# Fitting a nanobody to an archaeal PadR domain

How does a protein grip a surface where greasy side chains lie among charges of both signs? It must cover the hydrocarbon without stranding a charge. That is the problem posed by this largely helical site on an archaeal PadR transcription regulator domain.

Target: MKRGRPVSSQIRQNIIEILYFLGKSYGYDIYKVYMAVFPKITMRSVYYQLRKGVELEELKVERVIKEKGNYSWGSEAEKIYYKLGANAKPSGDKRIREYLEKIGKHGKD

Starting nanobody: EVQLVESGGGLVQTGDSLRLSCAASGSDFVIISSAWFRQAPGKQRELVARVFINGETTYADFAKVRFTISRDTAKQTVYLQMSSLRPEDTAVYYCAVLIQLKQYWGQGTQVTVSS

All structures and outcomes here are model predictions, untested by experiment. Numbering is sequential along each chain, not by an antibody scheme. Each round changes the template, the best design so far. Changed residues belong to the binder, and the partners they touch belong to the target.

## CDR2 and the surrounding loops

Q: Val30 in CDR1 touches the target's Lys24. In CDR2, Glu56 contacts Phe21 and pairs with Arg97, while Thr58 hydrogen-bonds to Glu101. With Val30→Thr + Glu56→Val + Thr58→Arg, would binding suffer?

A: No, predicted binding improves, and this becomes the template. Thr30 grazes the target and Val56 keeps only Phe21. Arg58 forms a salt bridge with Glu101, which may outweigh its closeness to the positive Arg97.

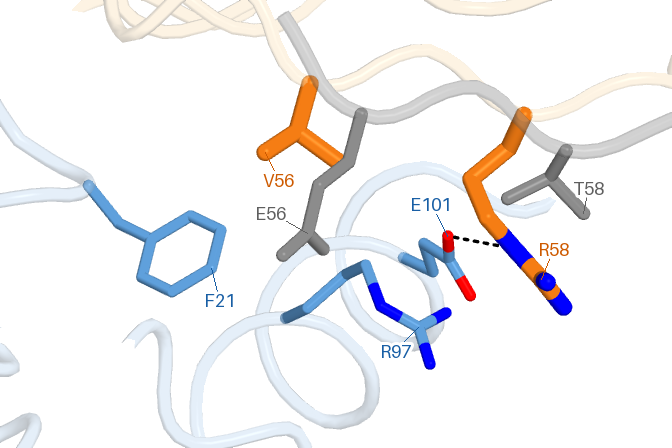
Thr58→Arg and Glu56→Val near Phe21, Arg97 and Glu101, with old side chains gray, new ones orange and target residues blue. These views use one predicted model apiece and draw its polar contacts as dashes; the description keeps to bonds found in a majority of the models.

Q: Asn54 in CDR2 rests on Tyr20 and Phe21, and Gln103 in CDR3 on Gly104; they hydrogen-bond to the Tyr20 and Gly104 backbones respectively. Is Asn54→Leu + Gln103→Val enhancing, neutral or detrimental?

A: Strongly detrimental in the prediction, with no reliable pose. Neither new side chain can hydrogen-bond, a possible cause.

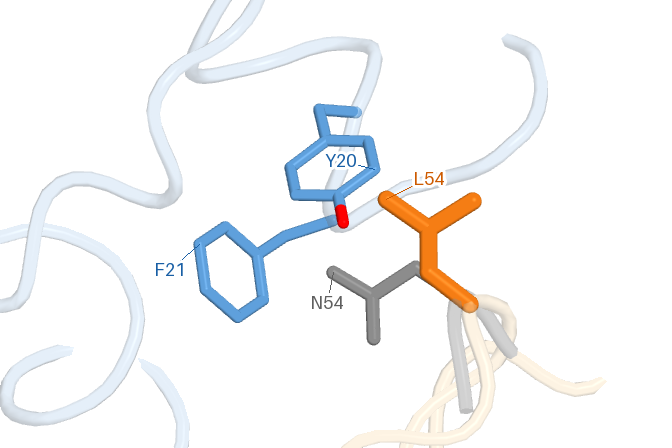
Asn54→Leu, overlaid on the template's pose, beside Tyr20 and Phe21.

Q: Arg58 pairs with Glu101, and Leu101 in CDR3 touches the target's Val33. Does Arg58→Leu + Leu101→Arg bind more tightly?

A: No, predicted binding is far weaker and the placement uncertain. Removing a salt bridge while bringing charge to a greasy contact could cost twice.

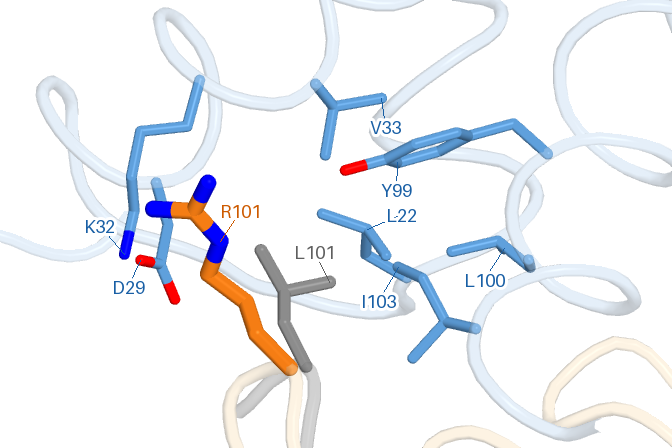
Leu101→Arg, overlaid on the template's pose, near Asp29, Val33 and Ile103.

Q: Arg50 in CDR2 touches Glu101, Arg58's partner, and hydrogen-bonds to Gly104's backbone. Does Arg50→His + Arg58→Ser strengthen binding?

A: No, modelled binding weakens. His50 still touches Glu101 but misses Gly104, and Ser58 offers only a hydrogen bond. The acidic Glu101 probably prefers positive neighbors.

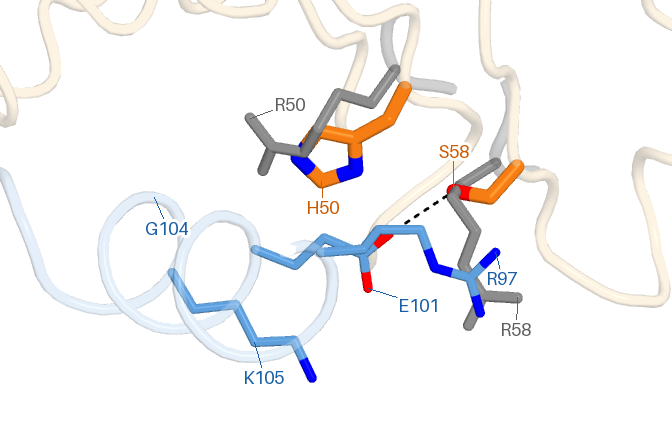
Arg50→His and Arg58→Ser near Glu101 and Gly104.

Q: Ile53 in CDR2 lies against Gly23, and Gln103 still bonds to Gly104. Does Ile53→Asn + Gln103→Val raise, lower or preserve binding?

A: It raises predicted binding, giving a new template. Asn53 only brushes the target. Val103 rests on Gly104, and the binder's Leu98 and Leu101 gain contacts, suggesting CDR3 seats better. The Gln103 hydrogen bond looks dispensable, casting suspicion for the earlier loss on Leu54.

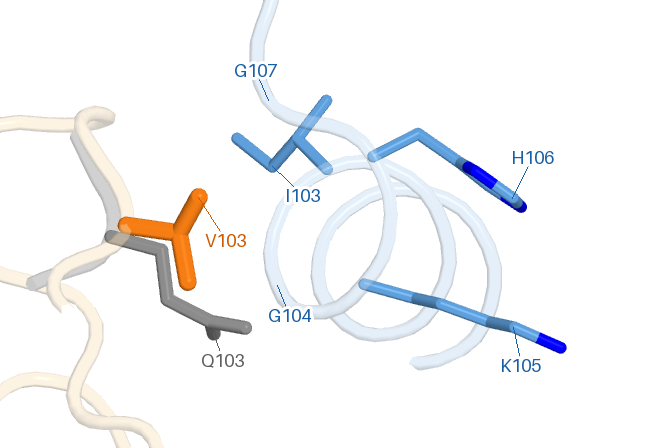
Gln103→Val beside the target's Ile103, Gly104 and Lys105.

## The hydrophobic patch and its rim

Q: Phe52 in CDR2 nestles among Phe21, Arg97, Leu100 and Glu101, the last paired with Arg58. The binder's Leu101 covers Asp29, Lys32, Val33 and Ile103. Would Phe52→Tyr + Arg58→Phe + Leu101→Tyr hurt binding?

A: Yes, severely, the model says. Tyr52 hydrogen-bonds to Glu101 and Arg97's backbone, and Tyr101 to Asp29, but Phe58 finds no lasting partner. The new bonds may not repay the lost salt bridge.

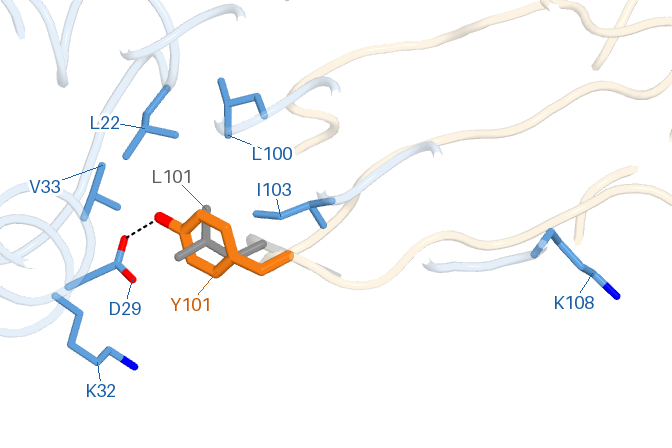
Leu101→Tyr among Leu22, Asp29, Val33 and Ile103.

Q: Val56 now skims Tyr20, Phe21 and Arg97, while Leu98 in CDR3 meets Leu100 and Ile103. How would you classify Val56→Trp + Leu98→Phe?

A: Detrimental, as computed. Trp56 lies on Phe21 and Arg97, and Phe98 adds Gly104, but Arg58 leaves Arg97 and Leu101 leaves Ile103. The rings may displace their neighbors.

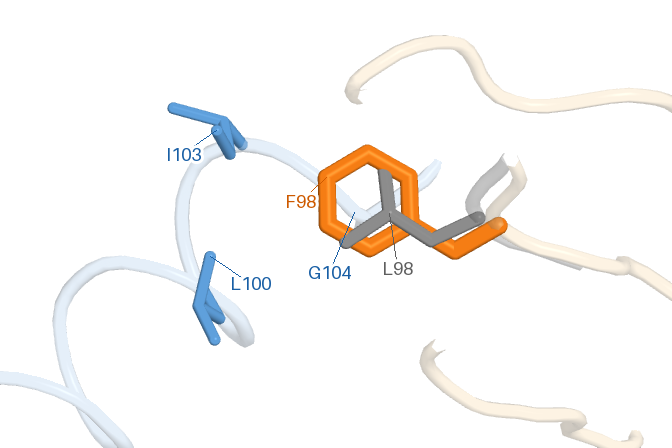
Leu98→Phe against Leu100, Ile103 and Gly104.

Q: Phe29 in CDR1 and Lys102 in CDR3 have no stable partners, and Asn53 grazes Phe21, Leu22 and Gly23. Does Phe29→Ser + Asn53→Val + Lys102→Glu bind more tightly?

A: Yes, in the prediction, and it becomes the template. Ser29 stays free and Val53 remains peripheral. Glu102 pairs with the target's Lys108, a plausible source of the gain, though it is not tested alone.

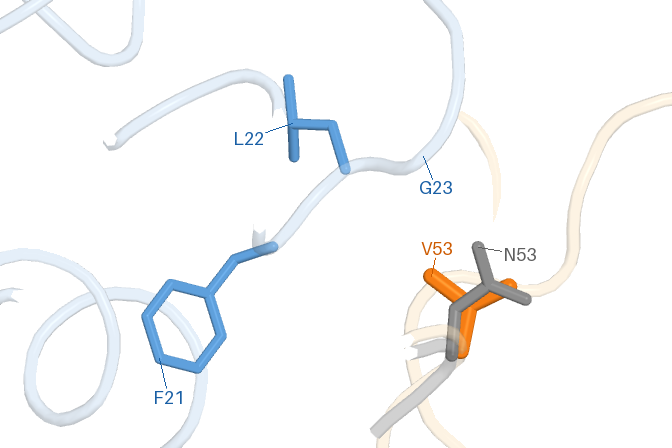
Asn53→Val beside Phe21, Leu22 and Gly23.

Q: Phe52 sits between Phe21 and Leu100, Leu101 spans Val33 and Ile103, and Val103 touches Gly104. Does Phe52→Ile + Leu101→Phe + Val103→Tyr strengthen binding?

A: No, predicted binding drops sharply, and no convincing pose emerges. All three remain largely hydrophobic, so shape may matter.

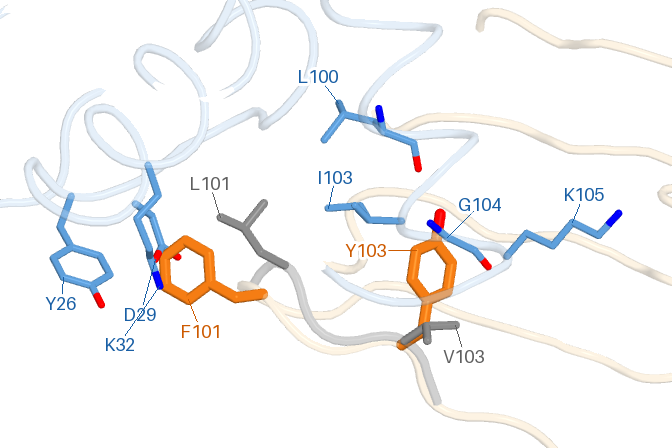
Leu101→Phe and Val103→Tyr, overlaid on the template's pose, near Asp29, Ile103 and Gly104.

Q: Ile32 in CDR1 touches Leu22, while Leu101 covers Val33 and Ile103. Which way does Ile32→Arg + Leu101→Phe move binding?

A: It lowers modelled binding. Arg32 keeps Leu22 and pairs with Asp29. Phe101 reaches Tyr99 and bonds backbone to backbone with Lys108, but abandons Asp29 and Ile103, perhaps fitting less well than leucine.

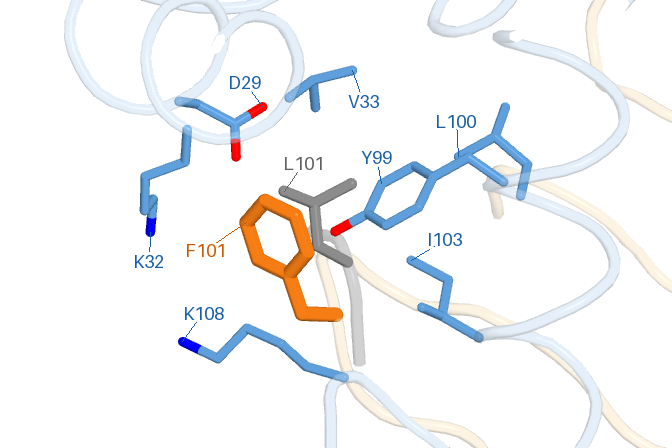
Leu101→Phe among Val33, Tyr99, Ile103 and Lys108.

## From the target's Glu101 to its Phe21 and Ile103

Q: Arg50 and Arg58 contact Glu101, and Asn54 bonds to Tyr20's backbone. Would binding suffer with Arg50→Lys + Asn54→Asp + Arg58→His?

A: Yes, the predicted loss is large. Asp54 gains a salt bridge with Arg97 but loses the backbone bond. Lys50 scarcely reaches Glu101 and His58 disengages, probably leaving that acid poorly partnered.

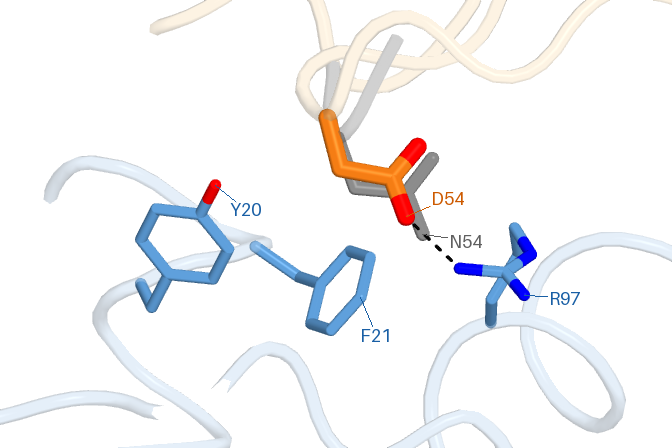
Asn54→Asp near Tyr20, Phe21 and Arg97, with the old binder overlaid on the new pose.

Q: Ile32 touches Leu22, Phe52 lies between Phe21 and Leu100, and Leu98 meets Leu100 and Ile103. Is Ile32→Pro + Phe52→Tyr + Leu98→His enhancing, neutral or detrimental?

A: Markedly detrimental, as computed. Pro32 keeps Leu22, Tyr52 repeats its hydrogen bonds, and His98 bonds to Leu100's backbone. Burying polar groups may cost more than these bonds return, and the framework loses touch with the target's Lys105.

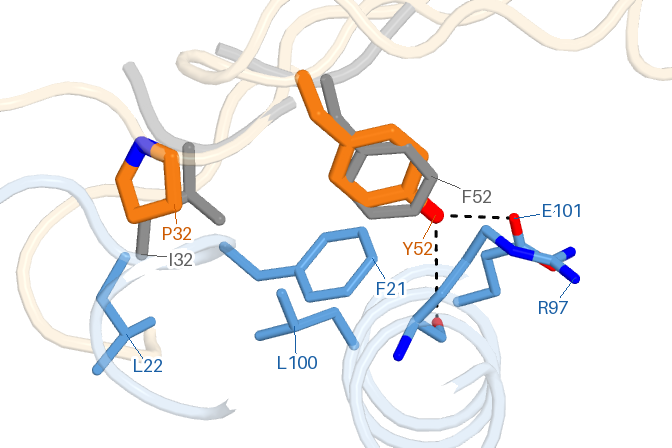
Phe52→Tyr and Ile32→Pro near Phe21, Leu22, Arg97 and Glu101.

Q: Val53 skims Phe21, Arg58 pairs with Glu101, and Leu101 covers Val33 and Ile103. Does Val53→Ala + Arg58→Lys + Leu101→Asn bind more tightly?

A: No, it is predicted to be much weaker. Ala53 remains marginal, and Lys58 keeps the salt bridge but not the Arg97 contact. Asn101 makes only glancing contacts, so lost hydrophobic packing is a likely cause.

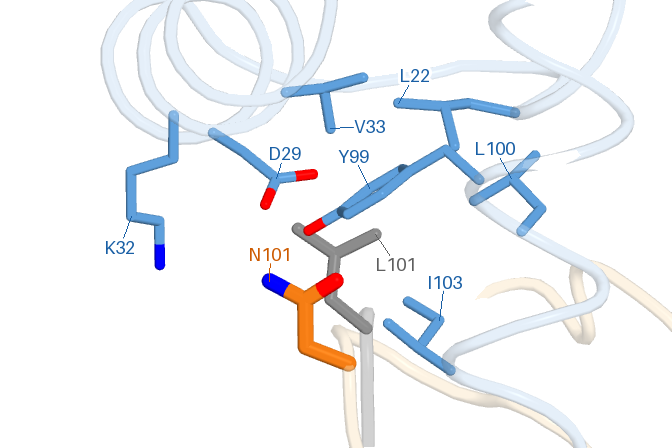
Leu101→Asn near Asp29, Lys32, Val33 and Ile103.

Q: Phe52 and Asn54 both contact Phe21, with Asn54 also bonding to Tyr20. Does Phe52→Asn + Asn54→Trp strengthen binding?

A: No, modelled binding falls steeply, without a trustworthy pose. Putting the amide and ring in opposite places presumably suits neither site.

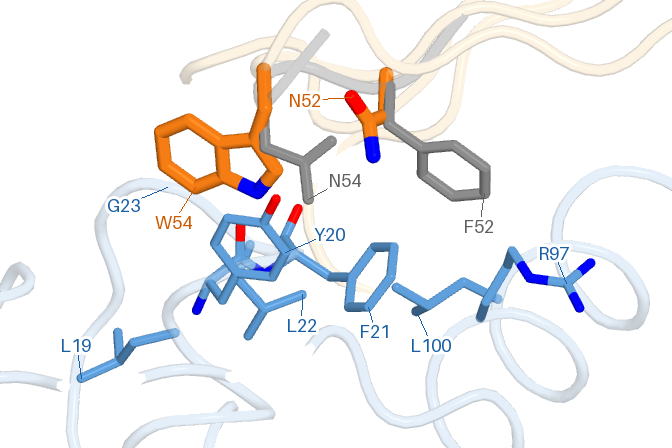
Phe52→Asn and Asn54→Trp, overlaid on the template's pose, near Tyr20, Phe21 and Leu100.

Q: Phe52 rests on Phe21 and Leu100, Val53 brushes Leu22, and Leu101 spans Val33 and Ile103. What does Phe52→His + Val53→Leu + Leu101→Val do to binding?

A: It greatly lowers predicted binding and leaves the pose unresolved. Histidine's polarity and valine's shorter reach could both loosen the packing.

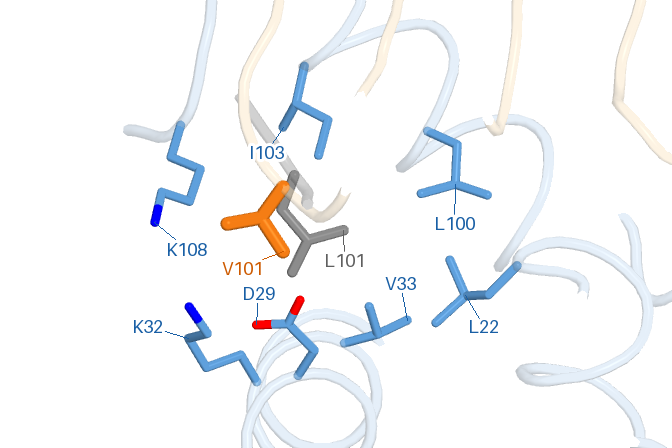
Leu101→Val, overlaid on the template's pose, near Lys32, Val33 and Ile103.

Q: Asn54 bonds to Tyr20, and Leu98 contacts Leu100 and Ile103. Would Asn54→Tyr + Leu98→Ile harm binding?

A: Yes, badly, in the prediction. The binder shifts, with Tyr54 leaving Tyr20 to hydrogen-bond with Glu101, and Ile98 moving to Gly104 and His106. The original arrangement may not accommodate these shapes.

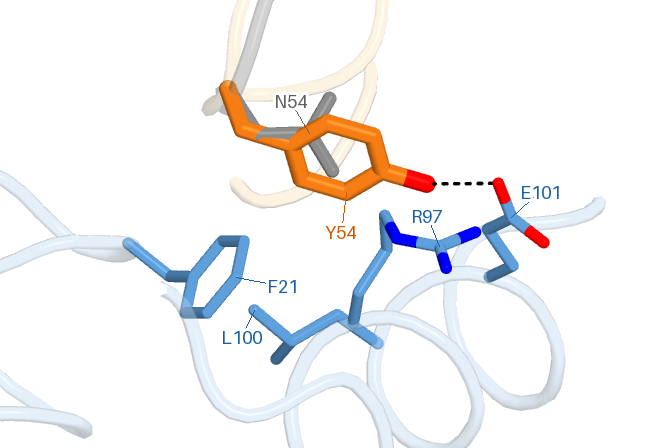
Asn54→Tyr near Phe21, Arg97, Leu100 and Glu101, with the old binder overlaid on the new pose.

## The whole interface

The best design comes from round eight, with a confidently modelled interface and far better predicted binding than the start. It carries Phe29→Ser + Val30→Thr + Ile53→Val + Glu56→Val + Thr58→Arg + Lys102→Glu + Gln103→Val.

Final nanobody: EVQLVESGGGLVQTGDSLRLSCAASGSDSTIISSAWFRQAPGKQRELVARVFVNGVTRYADFAKVRFTISRDTAKQTVYLQMSSLRPEDTAVYYCAVLIQLEVYWGQGTQVTVSS

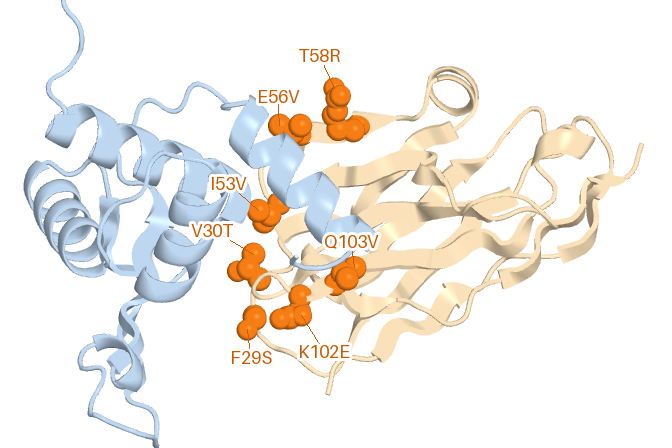
The final complex, target pale blue and binder pale orange, with side chains that differ from the start as orange spheres.

What does this target want? Changes always come in groups, so individual preferences are inferences. The predictions favor a hydrophobic core: the binder's Phe52 against the target's Phe21 and Leu100, Ile32 against Leu22, and leucines at 98 and 101 around Ile103.

Around that core, they favor Asn54 for the target's Tyr20 backbone, arginines at 50 and 58 for its Glu101, an acid at 102 for its Lys108, and a compact Val103 on its Gly104. Binder positions 29, 30 and 53 appear more forgiving.

The predictions argue against making the core polar, enlarging its leucines into rings, replacing Asn54, or trading established packing for extra hydrogen bonds.